# Fitting a nanobody to an EfeO-type cupredoxin-like domain

How do you grip a surface that is polar in one place and greasy right beside it? Our site, on an EfeO-type cupredoxin-like domain-containing protein from Micrococcaceae, poses that problem. One loop offers aspartate, glycine, serine and alanine, while another sets a serine and a leucine between two prolines. A binder must cover the hydrocarbon while replacing the hydrogen bonds that polar groups make with water.

Here is the target: MKAIQARAALPLTAALLLVGCASGGGSPGASTAQGTATASATATETTTATTAGAAITIKDFDYGAPLTVAPGAVVTVTNKDTAGHTVTVDDGSAFDVNVRGNGGTATFTAPSLPGTYPYHCTYHPNMHGTLTVK

And here is our starting nanobody: QVQLVEYGGGSVQAGGYLRLSCVASGSTSSIIITGWYRQAPGKERELVASITSGGSTNYADSVKGRFTISRDNAKNTVYLQMNSLKPEDTAVYYCAADSRLLPGKLYWGQGTQVTVSS

Computed backbone of the complex, before any changes:
């Protein structure tokens, strides 16, 4: 059982995310397609605080709209409910993050292969979402 | 780390079939998704099919209904059954693995040639 991953990891992910957000505030943080940075340095890096569709906001036991991201994108999850939630892939083990309630945040790396990856909350199995990697 | 080796390439006539195997070794429990890519001469490498560690599959539109990806966990092997082959399927086929050990990147095999003659 990976008890430390869900419950103890909050400080690391939150701290990194908050710092990342602050540095991105003036300019390109999660901007134009990082693919420029991995294979090519991006002059056109998207100056997104969040690449379109690289964020999941949980509210009222709902993950919101289906999300589409690039392979390997970092997805930021924000939980606005008082209850804790997870973003857990339905099949396999590609991602599984626990997000504390009351504005907690966590991140995960999207799969590196394109495809459709349904997910759920392990605490509330009727909560469903879909992550598309293309 | 993770190593991938492809087997099963070769030459066949149009309408024929081949089955490719991708054998994984090393830290195989770290693999979360395995996929097959192909690269025809002068073209970019493209995803053909993928399978998650839980068995869910995805296919490119160009191969749906003709190709089937499957896995045998006991052998650490992922298969690509290629039926109704067309000359357009001629390419080097590469196995790729998405592993927790290398987030955002893929492990690659060396590739195996598939040639489909008219």
């Amino acid at each position: 059982m990976k008890a430390i991953q869900a419950r103890a990891a909050l400080p690391l992910t939150a701290a990194l995310l908050l710092v990342g957000c602050a540095s991105g505030g003036g300019s390109p943080g999660a901007s134009t397609a990082q693919g420029t940075a991995t294979a090519s340095a991006t002059a056109t890096e998207t100056t997104t605080a969040t690449t379109a569709g690289a964020a999941i906001t949980i509210k009222d036991f709902d993950y919101g709209a289906p999300l589409t991201v690039a392979p390997g994108a970092v997805v930021t999850v924000t939980n606005k409910d008082t209850a804790g939630h997870t973003v857990t892939v339905d099949d396999g083990s590609a991602f599984d993050v626990n997000v504390r309630g009351n504005g907690g945040t966590a991140t995960f790396t999207a799969p590196s292969l394109p495809g459709t990856y349904p997910y759920h909350c392990t605490y509330h199995p009727n909560m469903h979402g879909t992550l598309t990697v293309k | 780390q993770v190593q991938l080796v492809e087997y099963g390439g070769g030459s066949v006539q149009a309408g024929g079939y081949l089955r490719l195997s991708c054998v994984a070794s090393g830290s195989t429990s770290s693999i979360i998704i395995t996929g097959w890519y192909r690269q025809a001469p002068g073209k970019e490498r493209e995803l053909v099919a993928s399978i998650t560690s839980g068995g869910s599959t995805n296919y490119a539109d160009s191969v749906k209904g003709r190709f089937t990806i499957s896995r045998d966990n006991a052998k650490n092997t992922v298969y690509l059954q290629m039926n109704s082959l067309k000359p357009e399927d001629t390419a080097v086929y590469y196995c790729a693995a998405d592993s927790r050990l290398l987030p955002g990147k893929l492990y690659w095999g060396q590739g195996t040639q598939v040639t489909v003659s008219s």

The structures and binding changes we will discuss all come from computer prediction, with no laboratory measurement behind them. Numbering runs sequentially along each chain, without an antibody scheme. Each mutant is made from the best nanobody so far, which we call the template.

## 1. G104Y

We begin in CDR3, where G104Y puts a tyrosine in place of a glycine whose backbone hydrogen-bonds to the target's Ser112. Predicted affinity falls sharply, and the mutant cannot be placed reliably on the target. Perhaps the ring has no room, or the loop needs glycine's flexibility.

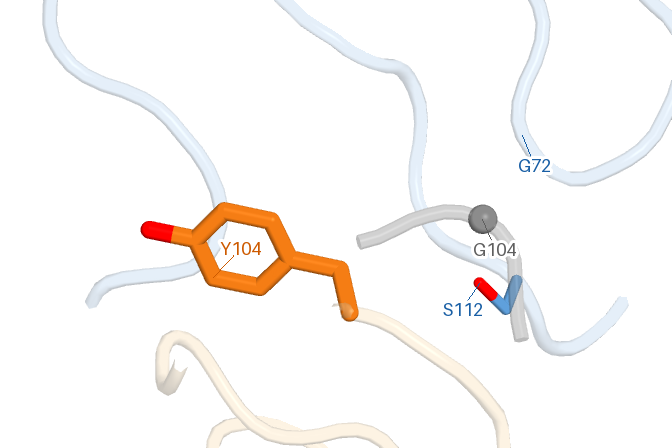
G104Y beside target Gly72 and Ser112, with the old side chain in gray, the new one in orange and target residues in blue. Throughout, dashed lines are the polar contacts of just the one model drawn; only those that persist from model to model count as bonds in the text.

## 2. I33L + G104S

Now serine replaces that glycine, and leucine replaces CDR1's Ile33, which rests against the target's Pro111, Leu113 and Tyr117. The result is a large fall in predicted affinity, with no dependable complex to inspect. Both mutations are chemically modest, and either could be responsible.

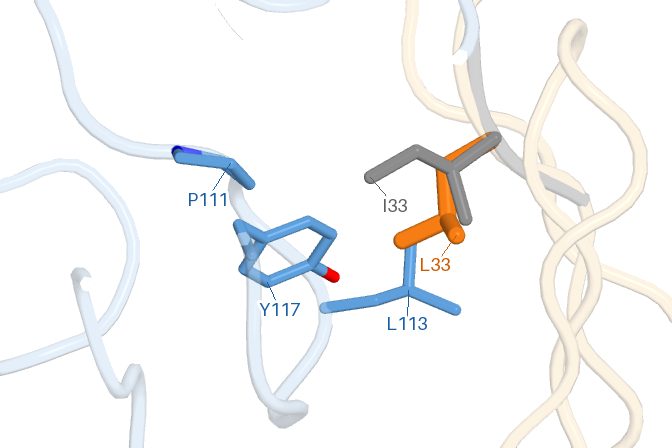
I33L with target Pro111, Leu113 and Tyr117.

## 3. I32V

I32V trims one carbon from a CDR1 side chain lying against the target's Ala94. Predicted affinity rises substantially, and this mutant becomes the template.

Valine meets both Ser93 and Ala94 of the target, so the shorter branch may let the loops nest more closely. Elsewhere, the binder's Asp98 loses contact with target Leu113, and its Gly104 loses the bond to target Ser112. That bond is apparently dispensable.

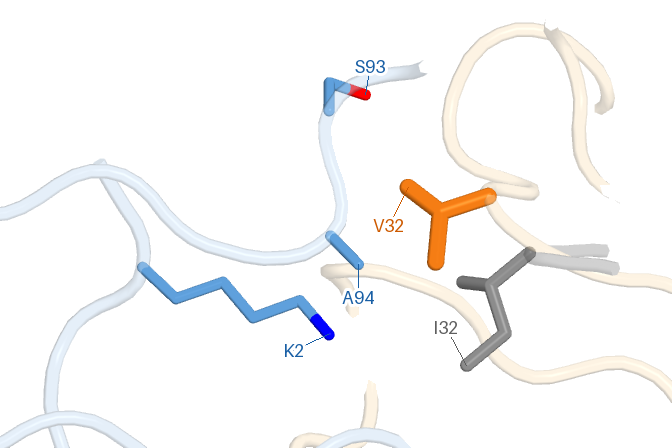
I32V with target Lys2, Ser93 and Ala94.

## 4. T52L + S53T

In CDR2, leucine replaces Thr52, which hydrogen-bonds to the target's Asp91, and threonine replaces Ser53, which grazes target Gly92 and Ser93. The pair raises predicted affinity, so both mutations enter the template.

The nanobody shifts, setting Leu52 against target Asp91 and Tyr117, while Thr53 only skims the surface. New hydrogen bonds join the binder's Gly54 backbone to target Asp91, and its Asn58 to the backbone of target Thr116. The gain may come from this overall reseating, and we cannot credit either mutation alone.

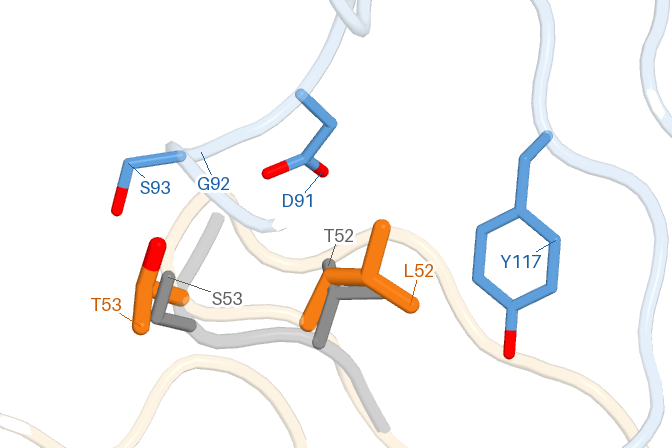
T52L + S53T with target Asp91, Gly92, Ser93 and Tyr117.

## 5. G104L

G104L puts leucine where the binder's glycine now just brushes target Gly72, Thr109 and Ser112. Predicted affinity drops steeply, and no trustworthy binding geometry emerges. A residue with little contact can evidently still matter, perhaps through its smallness or the backbone shapes it allows.

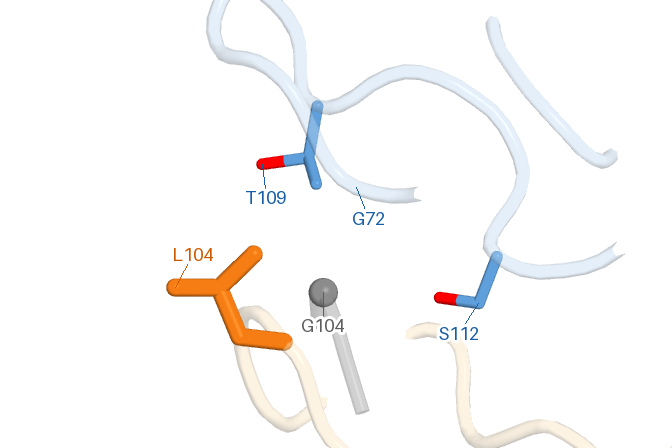
G104L with target Gly72, Thr109 and Ser112.

## 6. I33V + T53N

I33V shortens the side chain covering target Pro111, Leu113 and Tyr117, while T53N puts an amide where threonine grazes target Asp91 and Gly92. Predicted affinity falls, and we keep the template.

In the shifted complex, the binder's Asn53 lies against target Gly92 and hydrogen-bonds to the backbone and side chain of target Ser93. But its Val33 retains only target Leu113, and its Gly54 loses the bond to target Asp91. These losses plausibly outweigh the new polar contacts.

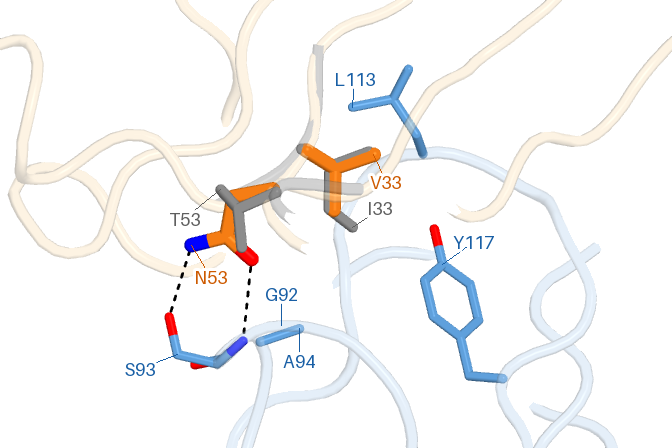
I33V + T53N with target Gly92, Ser93, Ala94, Leu113 and Tyr117.

## 7. V32Y + G55Y

Tyrosines replace the binder's Val32, which touches target Ser93 and Ala94, and its Gly55, whose backbone bonds to target Asp91. We see a severe fall in predicted affinity, and the docking becomes uncertain. Either ring might crowd this target loop.

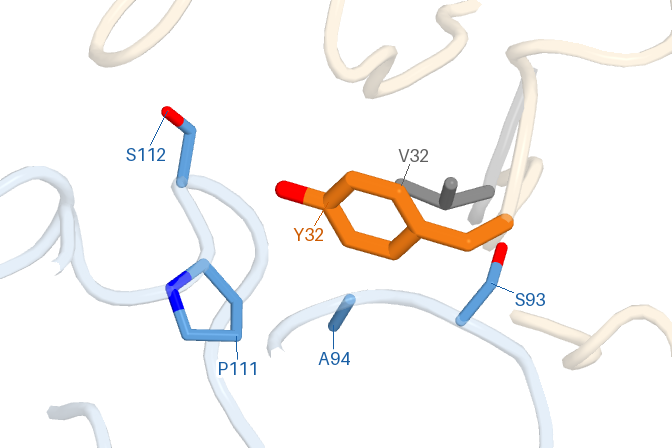
V32Y with target Ser93, Ala94, Pro111 and Ser112.

## 8. L52V + D98G

L52V shrinks the leucine touching target Asp91 and Tyr117. D98G removes a CDR3 aspartate that sits against target Ser112 and hydrogen-bonds to its backbone. Predicted affinity falls a long way, leaving no credible complex. Losing the carboxylate is a reasonable suspect, though the effects cannot be separated.

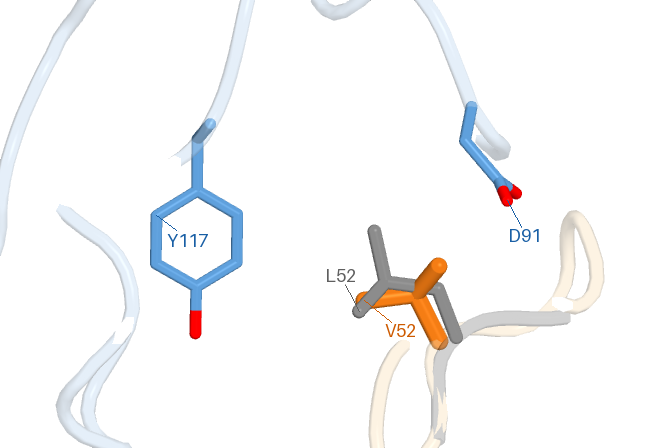
L52V with target Asp91 and Tyr117.

## 9. L52T + T53N

L52T restores threonine where leucine meets target Asp91 and Tyr117, and T53N again replaces the threonine skimming target Asp91 and Gly92. Predicted affinity rises, giving us a new template.

The binder shifts and gives up the hydrogen bonds from its Gly54 and Asn58. In exchange, Thr52 regains its bond to target Asp91, while Asn53 contacts target Gly92 and bonds to both backbone and side chain of target Ser93. This design differs from mutant 3 only at position 53, which supports asparagine over the original serine, probably because the amide reaches farther.

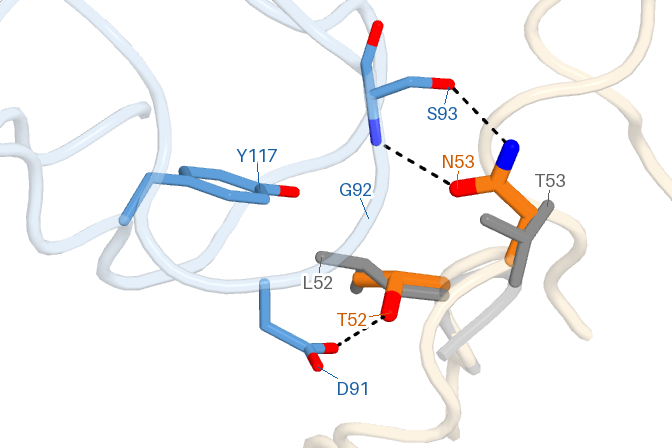
L52T + T53N with target Asp91, Gly92, Ser93 and Tyr117.

## 10. T52S + S56T

Here a methyl group leaves the binder's Thr52 and another joins its Ser56, both hydrogen-bond partners of target Asp91. Predicted affinity goes down. The same contacts persist at both positions, so they do not explain the fall, although the nanobody now sits in a different orientation.

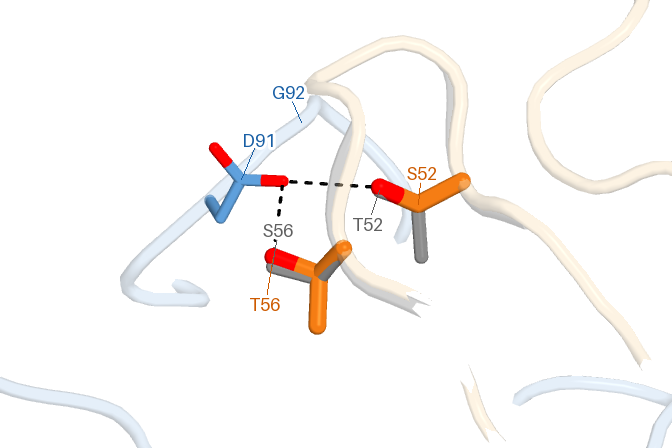
T52S + S56T with target Asp91 and Gly92.

## 11. D98Y

D98Y substitutes an aromatic ring for the aspartate bonded to the backbone of target Ser112. The fall in predicted affinity is large, and the binder's placement is unresolved. A compact carboxylate suits a backbone NH, and tyrosine probably cannot reproduce that geometry.

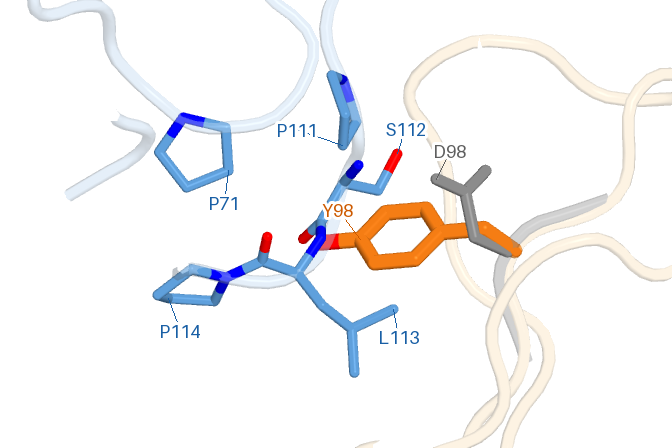
D98Y with target Pro71, Pro111, Ser112, Leu113 and Pro114.

## 12. G54H + L106Y

Histidine replaces CDR2's Gly54, in faint contact with target Asp91 and Gly92, and tyrosine replaces CDR3's Leu106, which leans on target Ser112 and Leu113. Together they lower predicted affinity greatly. Without a reliable structure, we can only suspect excess bulk at one or both positions.

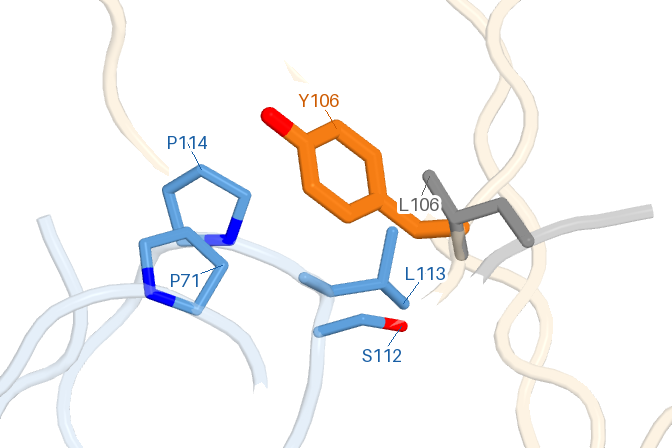
L106Y with target Pro71, Ser112, Leu113 and Pro114.

## 13. I33L + S50T

I33L moves the branch of a side chain now touching target Ala94, Pro111, Leu113 and Tyr117. S50T enlarges a CDR2 serine that brushes target Leu113 and Pro114. Predicted affinity plunges, and no convincing arrangement appears. Both mutants containing I33L fare badly, suggesting that isoleucine's shape matters, but each carries a second mutation.

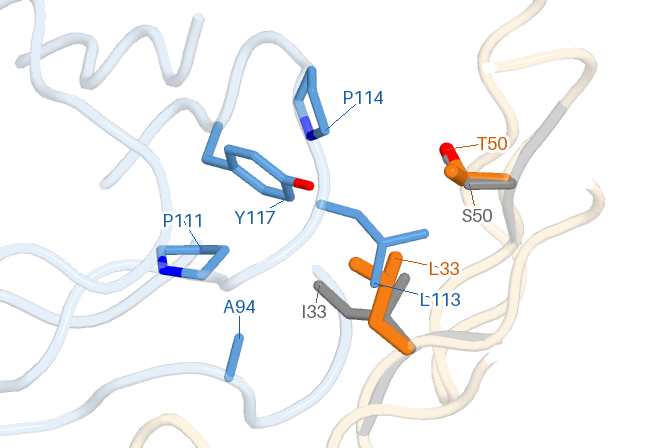
I33L + S50T with target Ala94, Pro111, Leu113, Pro114 and Tyr117.

## 14. G104S

G104S now comes alone, at the glycine lightly touching target Gly72, Thr109 and Ser112. Even this small addition sends predicted affinity far down and leaves the complex undefined. With serine, leucine and tyrosine all disfavored, the likely need is for no side chain, or for a turn that glycine makes most easily.

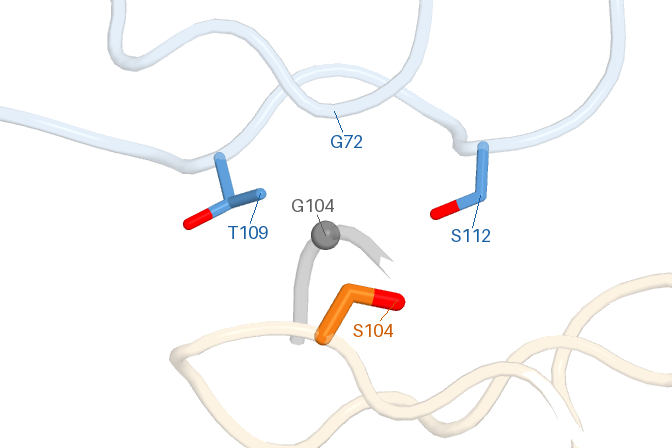
G104S with target Gly72, Thr109 and Ser112.

## 15. G54N + G55D

Two CDR2 glycines become asparagine and aspartate. Both graze target Asp91, and Gly54 also skims target Gly92. Predicted affinity falls heavily.

The binder shifts, its Asn54 settling against those two residues while Asp55 finds no lasting partner. Target Asp91 loses its bonds from the binder's Thr52 and Ser56 backbone. Repulsion between the aspartates, or a distorted turn, could be the cause.

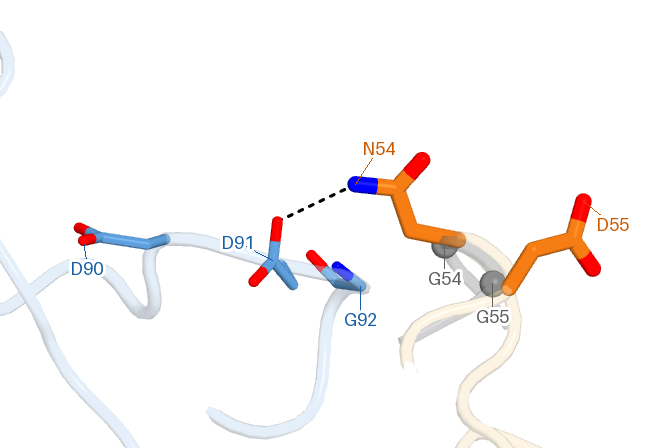
G54N + G55D with target Asp90, Asp91 and Gly92.

## 16. G35Q

G35Q adds a long polar side chain at the end of CDR1, where glycine only just reaches target Leu113. A steep fall in predicted affinity follows, with no clear binding mode. Glutamine may intrude on the space that the target's leucine occupies.

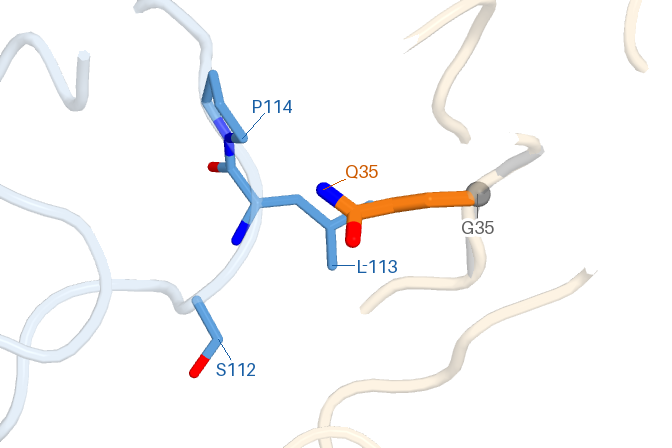
G35Q with target Ser112, Leu113 and Pro114.

## 17. I33M + N58W

Flexible methionine replaces the binder's Ile33 over target Ala94, Pro111, Leu113 and Tyr117, and tryptophan replaces CDR2's Asn58, at the fringe of target Pro114 and Gly115. Predicted affinity is far lower, and the modelled complex is unreliable. Lost branching or added bulk could each spoil the fit.

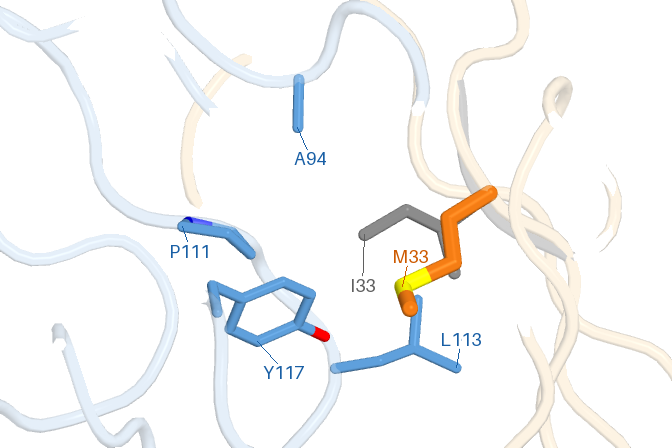
I33M with target Ala94, Pro111, Leu113 and Tyr117.

## 18. D98E

D98E keeps the charge but lengthens the side chain that bonds to the backbone of target Ser112. Predicted affinity falls sharply.

Yet the glutamate touches target Pro111 and bonds to both backbone and side chain of target Ser112, and the binder's Gly104 regains its bond to that serine. These contacts do not explain the loss. The nanobody does shift, so the extra length may disturb the wider fit.

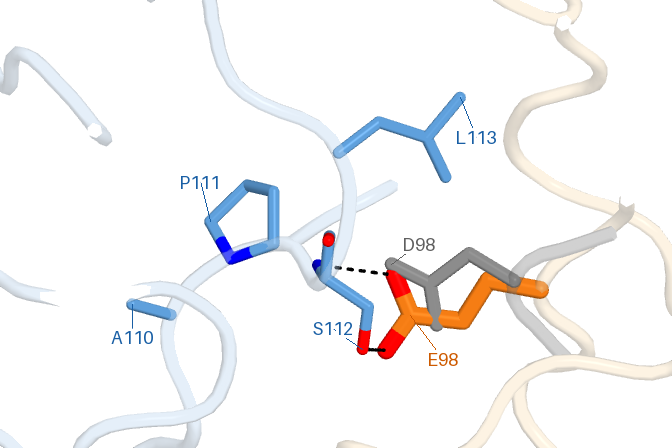
D98E with target Ala110, Pro111, Ser112 and Leu113.

## What this target wants

The best design is mutant 9, which carries I32V + S53N relative to the start and has much higher predicted affinity.

Here is its sequence: QVQLVEYGGGSVQAGGYLRLSCVASGSTSSIVITGWYRQAPGKERELVASITNGGSTNYADSVKGRFTISRDNAKNTVYLQMNSLKPEDTAVYYCAADSRLLPGKLYWGQGTQVTVSS

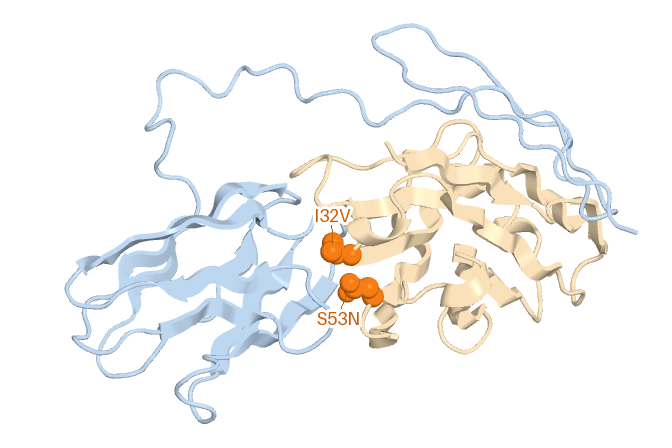
The final complex, with the target pale blue, the binder pale orange and side chains that differ from the start as orange spheres.

This confidently modelled complex has a hydrophobic center. The binder's Ile33 covers target Ala94, Pro111, Leu113 and Tyr117. Its Tyr37 and Leu106 also meet target Leu113, while its Leu47 and Pro103 touch target Pro114 and Thr109, respectively. The predictions favor keeping isoleucine at 33, with the smaller valine at 32.

Around that center, they favor short polar side chains: hydroxyls at binder positions 52 and 56 for target Asp91, asparagine at 53 for target Ser93, and aspartate at 98 for the backbone of target Ser112. The binder's Arg100 adds a bond to the first of those serines, and its Lys105 backbone bonds to the second.

The predictions argue against replacing the binder's Gly35, Gly104 or Asp98. From paired mutations only, they also discourage altering its Ile33, Gly54 or Gly55, or adding aromatic bulk. Above all, they favor a close fit of compact residues over simply gaining contacts.